Engineer: The target is an archaeal type II toxin-antitoxin system toxin of the RelE/ParE family.

Target sequence: MIFPIDLLRAARKELNKLDRKNAENILNHLAEIKLDPFRPRPGMNIDKVEGNRKPPAYRLRIGRLRIEYLVIEDEGKIVVFRIFMKKRSSDCR

Starting nanobody, numbered sequentially along the chain: QVQLVESGGGLVQAGGSLRLSCAASGSVGNIVQMGWYRQAPGKQRELVAAILSTGGINYADSVKGRFTLSRDNAKNTVYLQMNSLKPEDTAVYYCNVFRIDEYWGQGTQVTVSS

Structure prediction before any mutation:
């Protein structure tokens, strides 16, 4: 049914760099991901990451925050491998 | 660094009730989720009920209306009231805490006889 979260070292490091409010918000959203990691729904903006990955990767969007994860069904876990802040377009030019 | 103490399992006849409890201690700041999973022989561990630090409670469809999860925040303790028990509820019930890592209790057997 629902699998525990495994935050890889790089993702954990990025989480620890964020202020407390953002970090808590991410962790609360990850707790909701455990209920259904696949389906987008109100408050859970989930995209499938394009490509021929095995297993496929997913992205949760929270404002400018991006959390990317795998669902490894035969190991019974969700692996969060990347957390980052999307750059504002005003920062780019 | 979170220790979990579970209690309340046992043998009960179908239609009966049990109340499970789980107390968390140690590094209990910033617990995001507390709850219960269960595992029947030959099956994967499945969510039964969980409460988020924001107060939201989620139940598995198979237990909605029969099981009630509640929390005592002062004691970092959750209770699972299990009513109208059925033989298919027979499983080992595991307390679970999510912070950054997952923490698990040793499990308590619940057996529902017909």
């Amino acid at each position: 049914m629902i699998f525990p979260i495994d935050l890889l070292r790089a993702a954990r490091k990025e989480l620890n760099k964020l202020d407390r409010k953002n970090a808590e918000n991410i962790l609360n959203h990850l707790a909701e991901i455990k209920l259904d990691p696949f389906r987008p729904r109100p408050g859970m903006n989930i995209d499938k990451v394009e490509g021929n990955r095995k297993p496929p990767a997913y992205r949760l969007r929270i404002g400018r925050l991006r959390i990317e994860y795998l669902v490894i069904e035969d190991e019974g876990k969700i692996v969060v491998f990347r957390i980052f802040m999307k750059k504002r377009s005003s920062d780019c030019r | 660094q979170v220790q979990l103490v579970e209690s309340g399992g046992g043998l009960v006849q179908a239609g009966g009730s049990l109340r499970l409890s789980c107390a968390a201690s140690g590094s209990v700041g910033n617990i995001v989720q507390m709850g219960w999973y269960r595992q029947a022989p030959g099956k994967q561990r499945e969510l039964v009920a969980a409460i988020l630090s924001t107060g939201g409670i989620n139940y598995a469809d198979s237990v909605k209306g029969r099981f009630t999860l509640s929390r005592d925040n002062a004691k970092n303790t959750v209770y699972l009231q299990m009513n109208s028990l059925k033989p298919e509820d027979t499983a080992v019930y595991y307390c679970n805490v999510f912070r950054i890592d997952e923490y698990w209790g040793q499990g308590t057997q619940v057996t529902v006889s017909s």

Analyst: All structures and binding effects here are computed predictions, not measurements.

Engineer: What do T54->N and N58->Y, both in the binder's CDR2, do?

Analyst: Predicted binding is essentially unchanged, so the start remains the reference. The starting nanobody has no reliable placement on the target. Here N54 hydrogen-bonds to target E32 and Y58 rests against target I2 and L35, but these contacts bring no clear advantage.

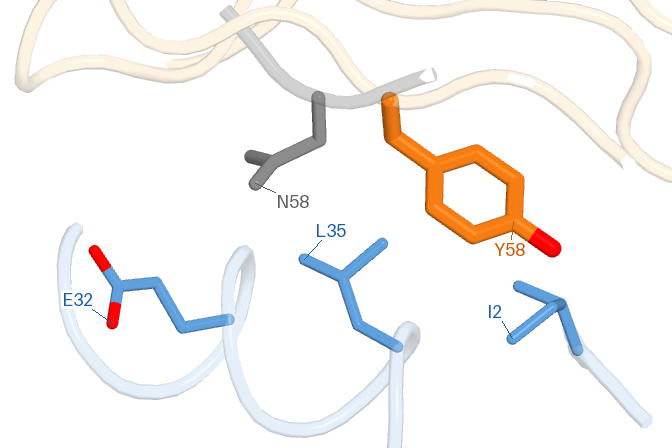
N58->Y near target I2, E32 and L35, with the old side chain gray, the new one orange and target residues blue. Only one of the repeated predictions is pictured each time, with dashes for its possible hydrogen bonds; a bond that most other predictions lack is treated as absent in the text.

Engineer: And L52->V in CDR2 with F98->A in CDR3?

Analyst: That is a predicted loss. Both replacements shrink hydrophobic side chains, but neither design settles into a dependable pose, so contacts cannot explain it.

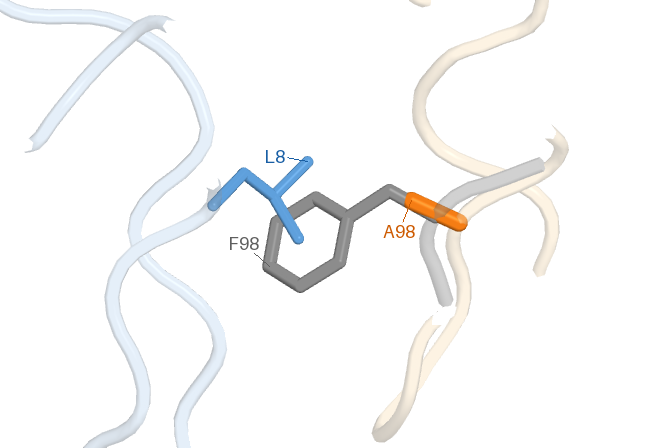
F98->A near target L8, with the old binder overlaid on the new pose.

Engineer: What about N30->W in CDR1, with N96->Q and F98->T in CDR3?

Analyst: Computed binding goes down, and the placement is still uncertain. This design also removes the F98 ring, though its other replacements could be responsible.

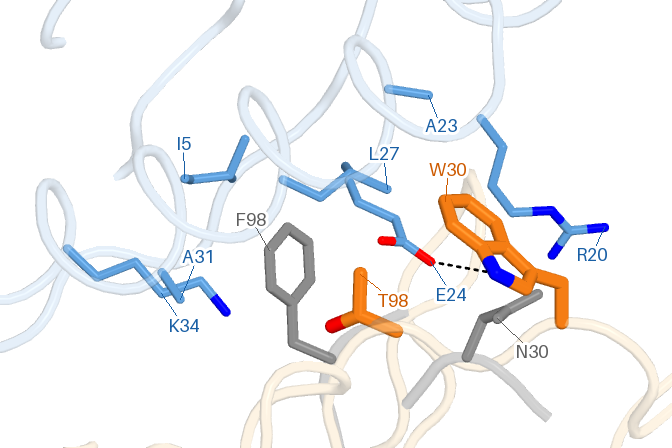
N30->W and F98->T with target I5, R20, A23, E24, L27, A31 and K34.

Engineer: How does L52->F fare alongside I100->G in CDR3?

Analyst: The modelled interface improves, and this becomes the reference. A well-defined pose emerges, with F52 lying against A31 and E32 on a target helix and G100 just brushing target L7, R12 and L27. The ring may supply a broad packing surface while glycine makes room, but their contributions cannot be separated.

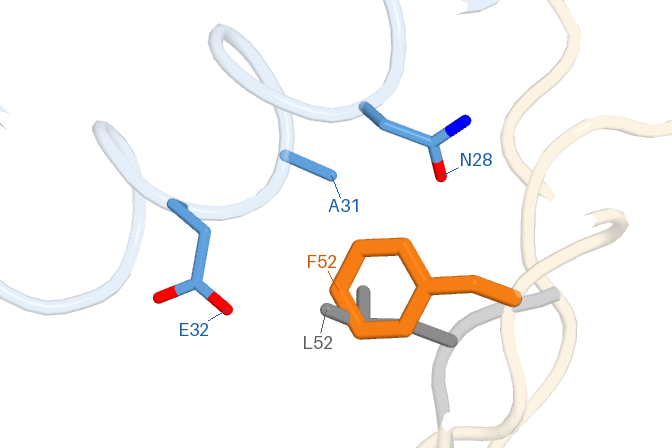
L52->F beside target N28, A31 and E32.

Engineer: Suppose we take F52->L with G100->P?

Analyst: Predicted affinity decreases sharply. The pose becomes unreliable, and the packing on target A31 and E32 is no longer assured. Leucine lacks the flat ring, and proline restricts a backbone that glycine leaves flexible. Either could matter.

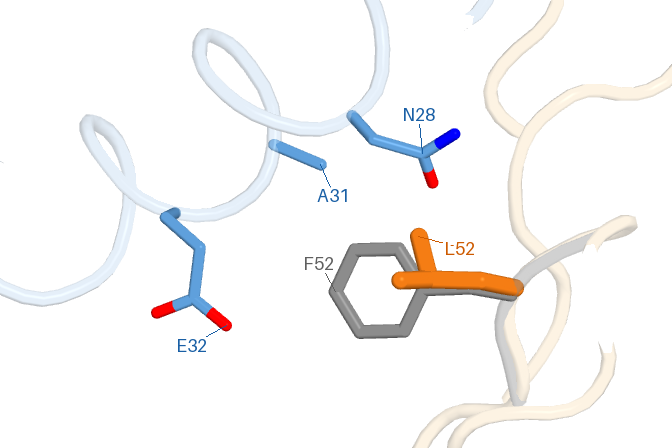
F52->L near target N28, A31 and E32, overlaid on the earlier pose.

Engineer: What happens with G29->F in CDR1, N58->L and F98->Y?

Analyst: A large predicted loss follows, with no trustworthy pose. In the reference, G29 grazes target R20, N58 grazes target E32 and L35, and F98 sits against target I5, L30 and A31. That nonpolar patch may not welcome tyrosine's hydroxyl, although the other replacements cloud the picture.

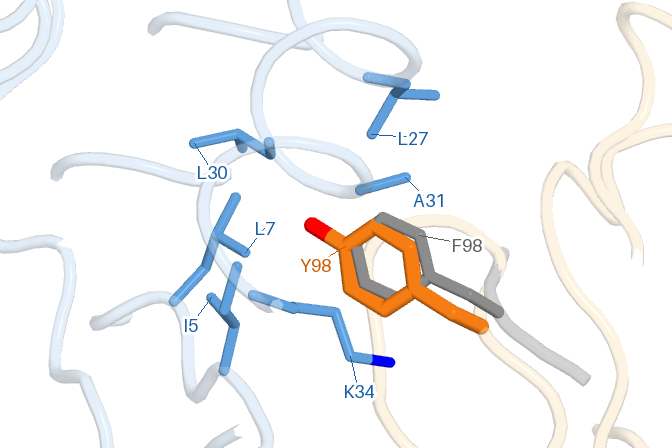
F98->Y among target I5, L7, L27, L30, A31 and K34.

Engineer: And G29->Q paired with F98->N?

Analyst: This is expected to be a much weaker binder, and its placement is uncertain. A small polar amide is probably a poor substitute for phenylalanine against target I5, L30 and A31. The glycine near target R20 is replaced too, so the cause stays ambiguous.

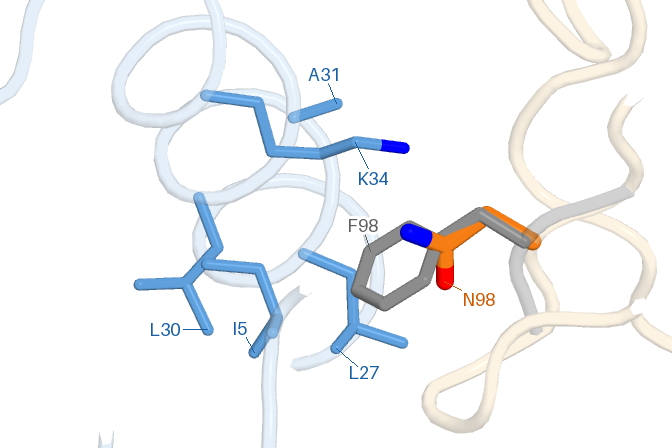
F98->N with target I5, L27, L30, A31 and K34, overlaid on the earlier pose.

Engineer: How about G29->D, N58->Y and G100->R?

Analyst: The modelled interface deteriorates badly, leaving no clear pose. Arginine puts bulk and positive charge where glycine only skims target L7, R12 and L27, so crowding or repulsion from R12 is plausible. The other replacements may contribute.

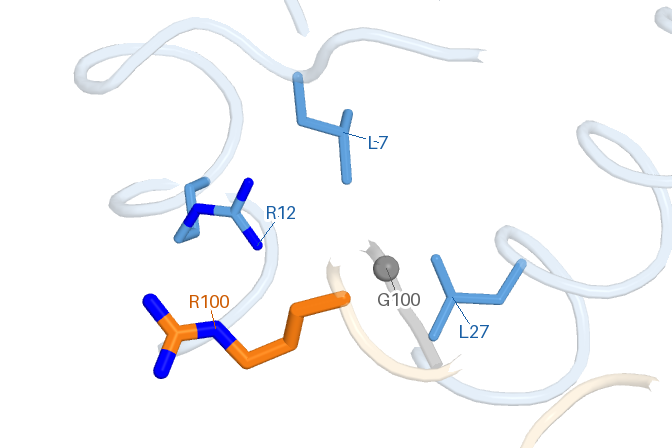
G100->R near target L7, R12 and L27, overlaid on the earlier pose.

Engineer: What does N58->I with G100->K give?

Analyst: Computed binding goes down steeply, and the nanobody again lacks a settled position. Lysine, like arginine, is long and positive for a spot beside target R12. With the earlier isoleucine and proline, this suggests position 100 favors a small, flexible residue, though it never changes alone.

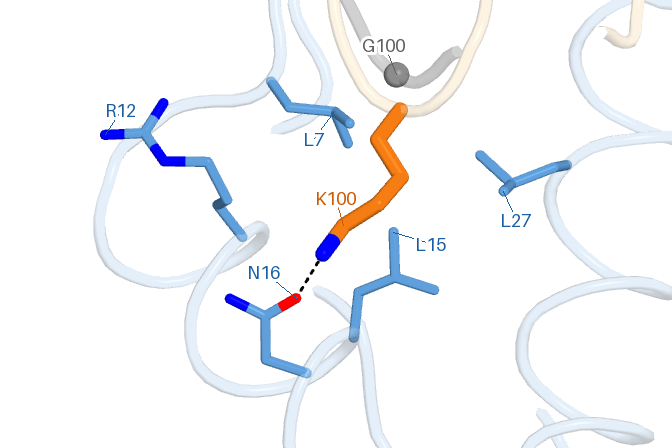
G100->K with target L7, R12, L15, N16 and L27.

Engineer: What about V32->P in CDR1 with T54->S?

Analyst: The pair gives a large predicted gain and becomes the reference. P32 keeps valine's packing on target L27 and N28, perhaps while stiffening the loop. Where T54 only grazes target N28, S54 hydrogen-bonds to target E32, whose carboxylate suits a hydroxyl donor. Elsewhere, binder R99 gains a salt bridge to target E24 and packing on L27, while binder N96 loses its hydrogen bond to target K34. Neither replacement can take sole credit.

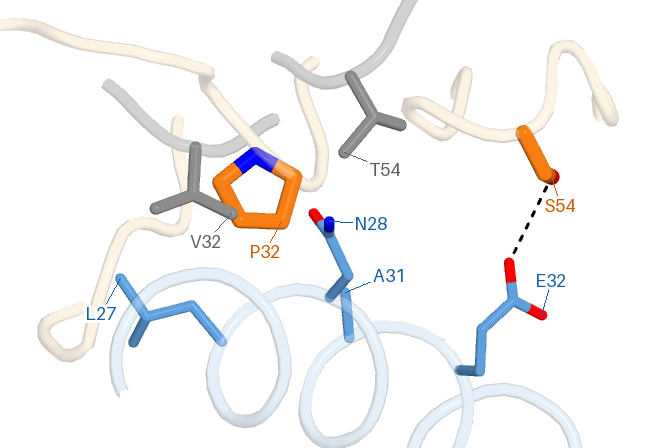
V32->P and T54->S beside target L27, N28, A31 and E32.

Engineer: And Q33->M in CDR1, together with N58->H and N96->H?

Analyst: Predicted affinity increases greatly, making this the reference. M33 trades glutamine's hydrogen bond to target K34 for packing against it, which may suit lysine's hydrocarbon stem. H58 keeps the contact with target L35 but not I2. N96 only brushes K34, and H96 has no consistent partner. Binder R99 also loses its salt bridge and packing, so the contacts do not readily explain a gain this large.

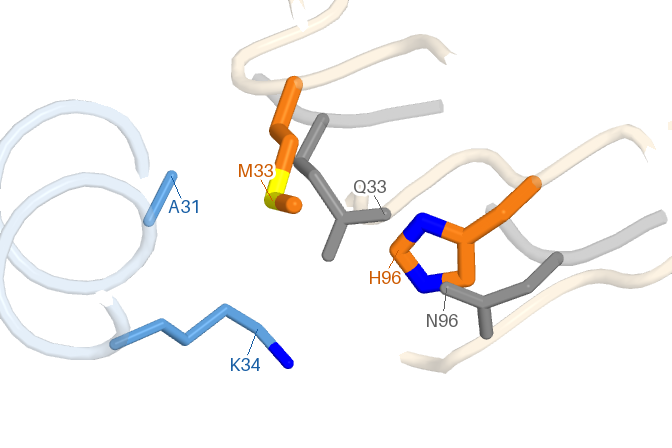
Q33->M and N96->H near target A31 and K34.

Engineer: How do N30->Q and the CDR3 replacement E102->F fare?

Analyst: Together they bring a large predicted loss and an unreliable pose. In the reference, N30 rests on target E24 and hydrogen-bonds to N28. Binder E102 lies against target P4, hydrogen-bonds to the I5 backbone and forms a salt bridge with K34. Phenylalanine's side chain can make neither polar interaction, and the longer glutamine may also fit less well.

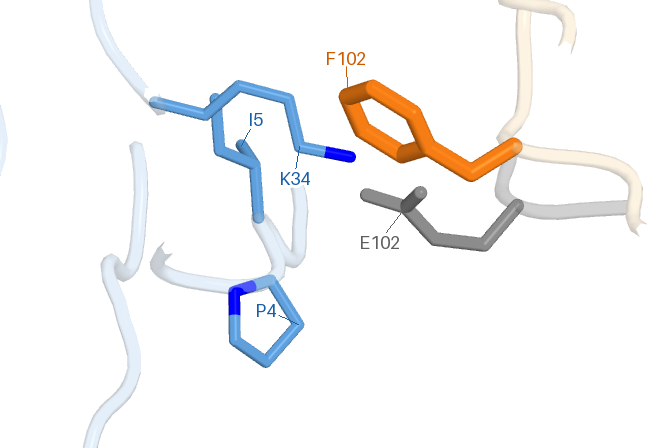
E102->F beside target P4, I5 and K34.

Engineer: What if S54->E accompanies E102->W?

Analyst: The design is expected to be a far weaker binder, with no dependable placement. Glutamate replaces a hydrogen-bond donor with a negative charge beside target E32, probably causing repulsion. Tryptophan, like phenylalanine, gives up the salt bridge to target K34. Either change could account for the result.

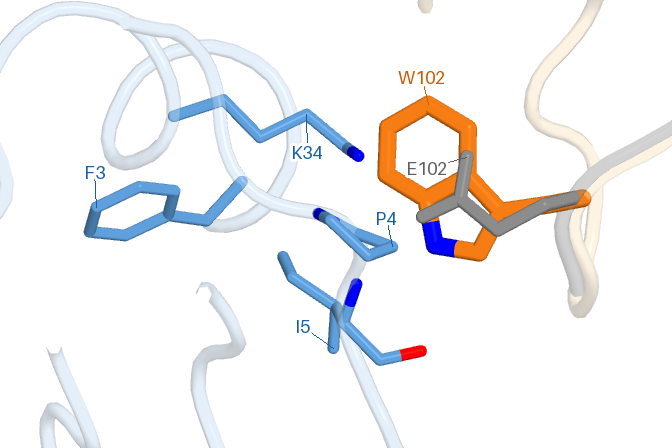
E102->W with target F3, P4, I5 and K34, overlaid on the earlier pose.

Engineer: And P32->L, F52->I and, in CDR3, D101->E?

Analyst: The modelled interface deteriorates markedly, although a pose survives. L32 retains proline's contact with target L27 and adds N28, and E101 preserves the salt bridge to target R12. However, F52 covers target A31, E32 and L35, whereas I52 reaches only L35, and binder N30 loses its hydrogen bond to N28. Reduced packing and a shifted CDR1 are plausible causes.

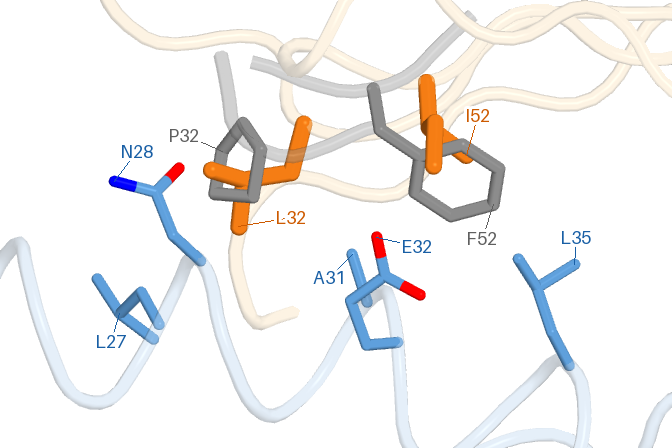
P32->L and F52->I with target L27, N28, A31, E32 and L35.

Engineer: What comes of P32->G with S53->T in CDR2?

Analyst: Computed binding goes down a long way. Glycine gives up proline's packing on target L27 and only skims N28 and A31. T53 keeps serine's hydrogen bond to target N28 and adds packing there. The emptier, more flexible position 32 seems the likelier cause, but threonine is not ruled out.

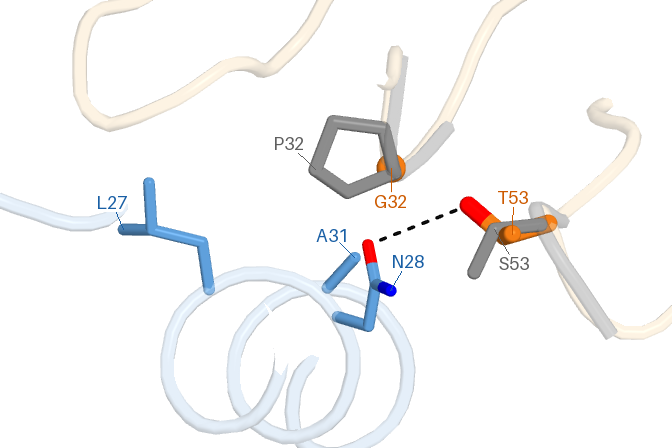
P32->G and S53->T near target L27, N28 and A31.

Engineer: What about R99->L with D101->S, both in CDR3?

Analyst: Predicted affinity holds about level, and the reference stays. R99 only grazes target L27, and L99 makes no lasting contact. S101 gives up the salt bridge to target R12, but the backbone of binder G100 gains a hydrogen bond to that arginine, which may compensate.

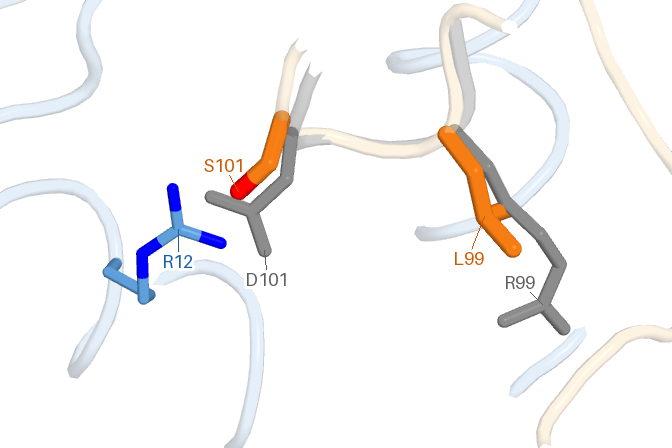
D101->S and R99->L near target R12.

Engineer: Which design is best overall, and what does this target want?

Analyst: The current reference is best, with a confidently modelled interface and a large predicted gain over the start. It carries V32->P, Q33->M, L52->F, T54->S, N58->H, N96->H and I100->G.

Final sequence: QVQLVESGGGLVQAGGSLRLSCAASGSVGNIPMMGWYRQAPGKQRELVAAIFSSGGIHYADSVKGRFTLSRDNAKNTVYLQMNSLKPEDTAVYYCHVFRGDEYWGQGTQVTVSS

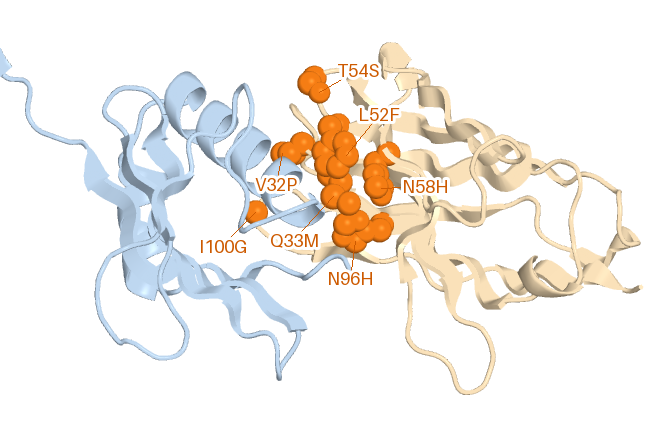
The final complex, with the target pale blue, the binder pale orange and side chains that differ from the start as orange spheres.

Analyst: The predictions favor nonpolar packing along the target helix running through L27 to L35. Binder F52 covers target A31, E32 and L35, and binder F98 meets I5, L30, A31 and K34, so both positions appear to want phenylalanine. Around them, binder P32 rests on target L27, M33 on K34, H58 on L35 and framework L47 on I2.

They also favor matched polar partners: binder N30 and S53 for target N28, S54 for target E32, and acidic E102 for target K34 and the I5 backbone. Binder D101 pairs with target R12, though that salt bridge appears replaceable, as does R99.

The predictions argue against smaller or more polar residues at binder positions 52 and 98, leucine or glycine at 32, an acid at 54, aromatics at 102 and larger residues in place of G29 or G100. Because every design combines replacements, each of these preferences remains an inference.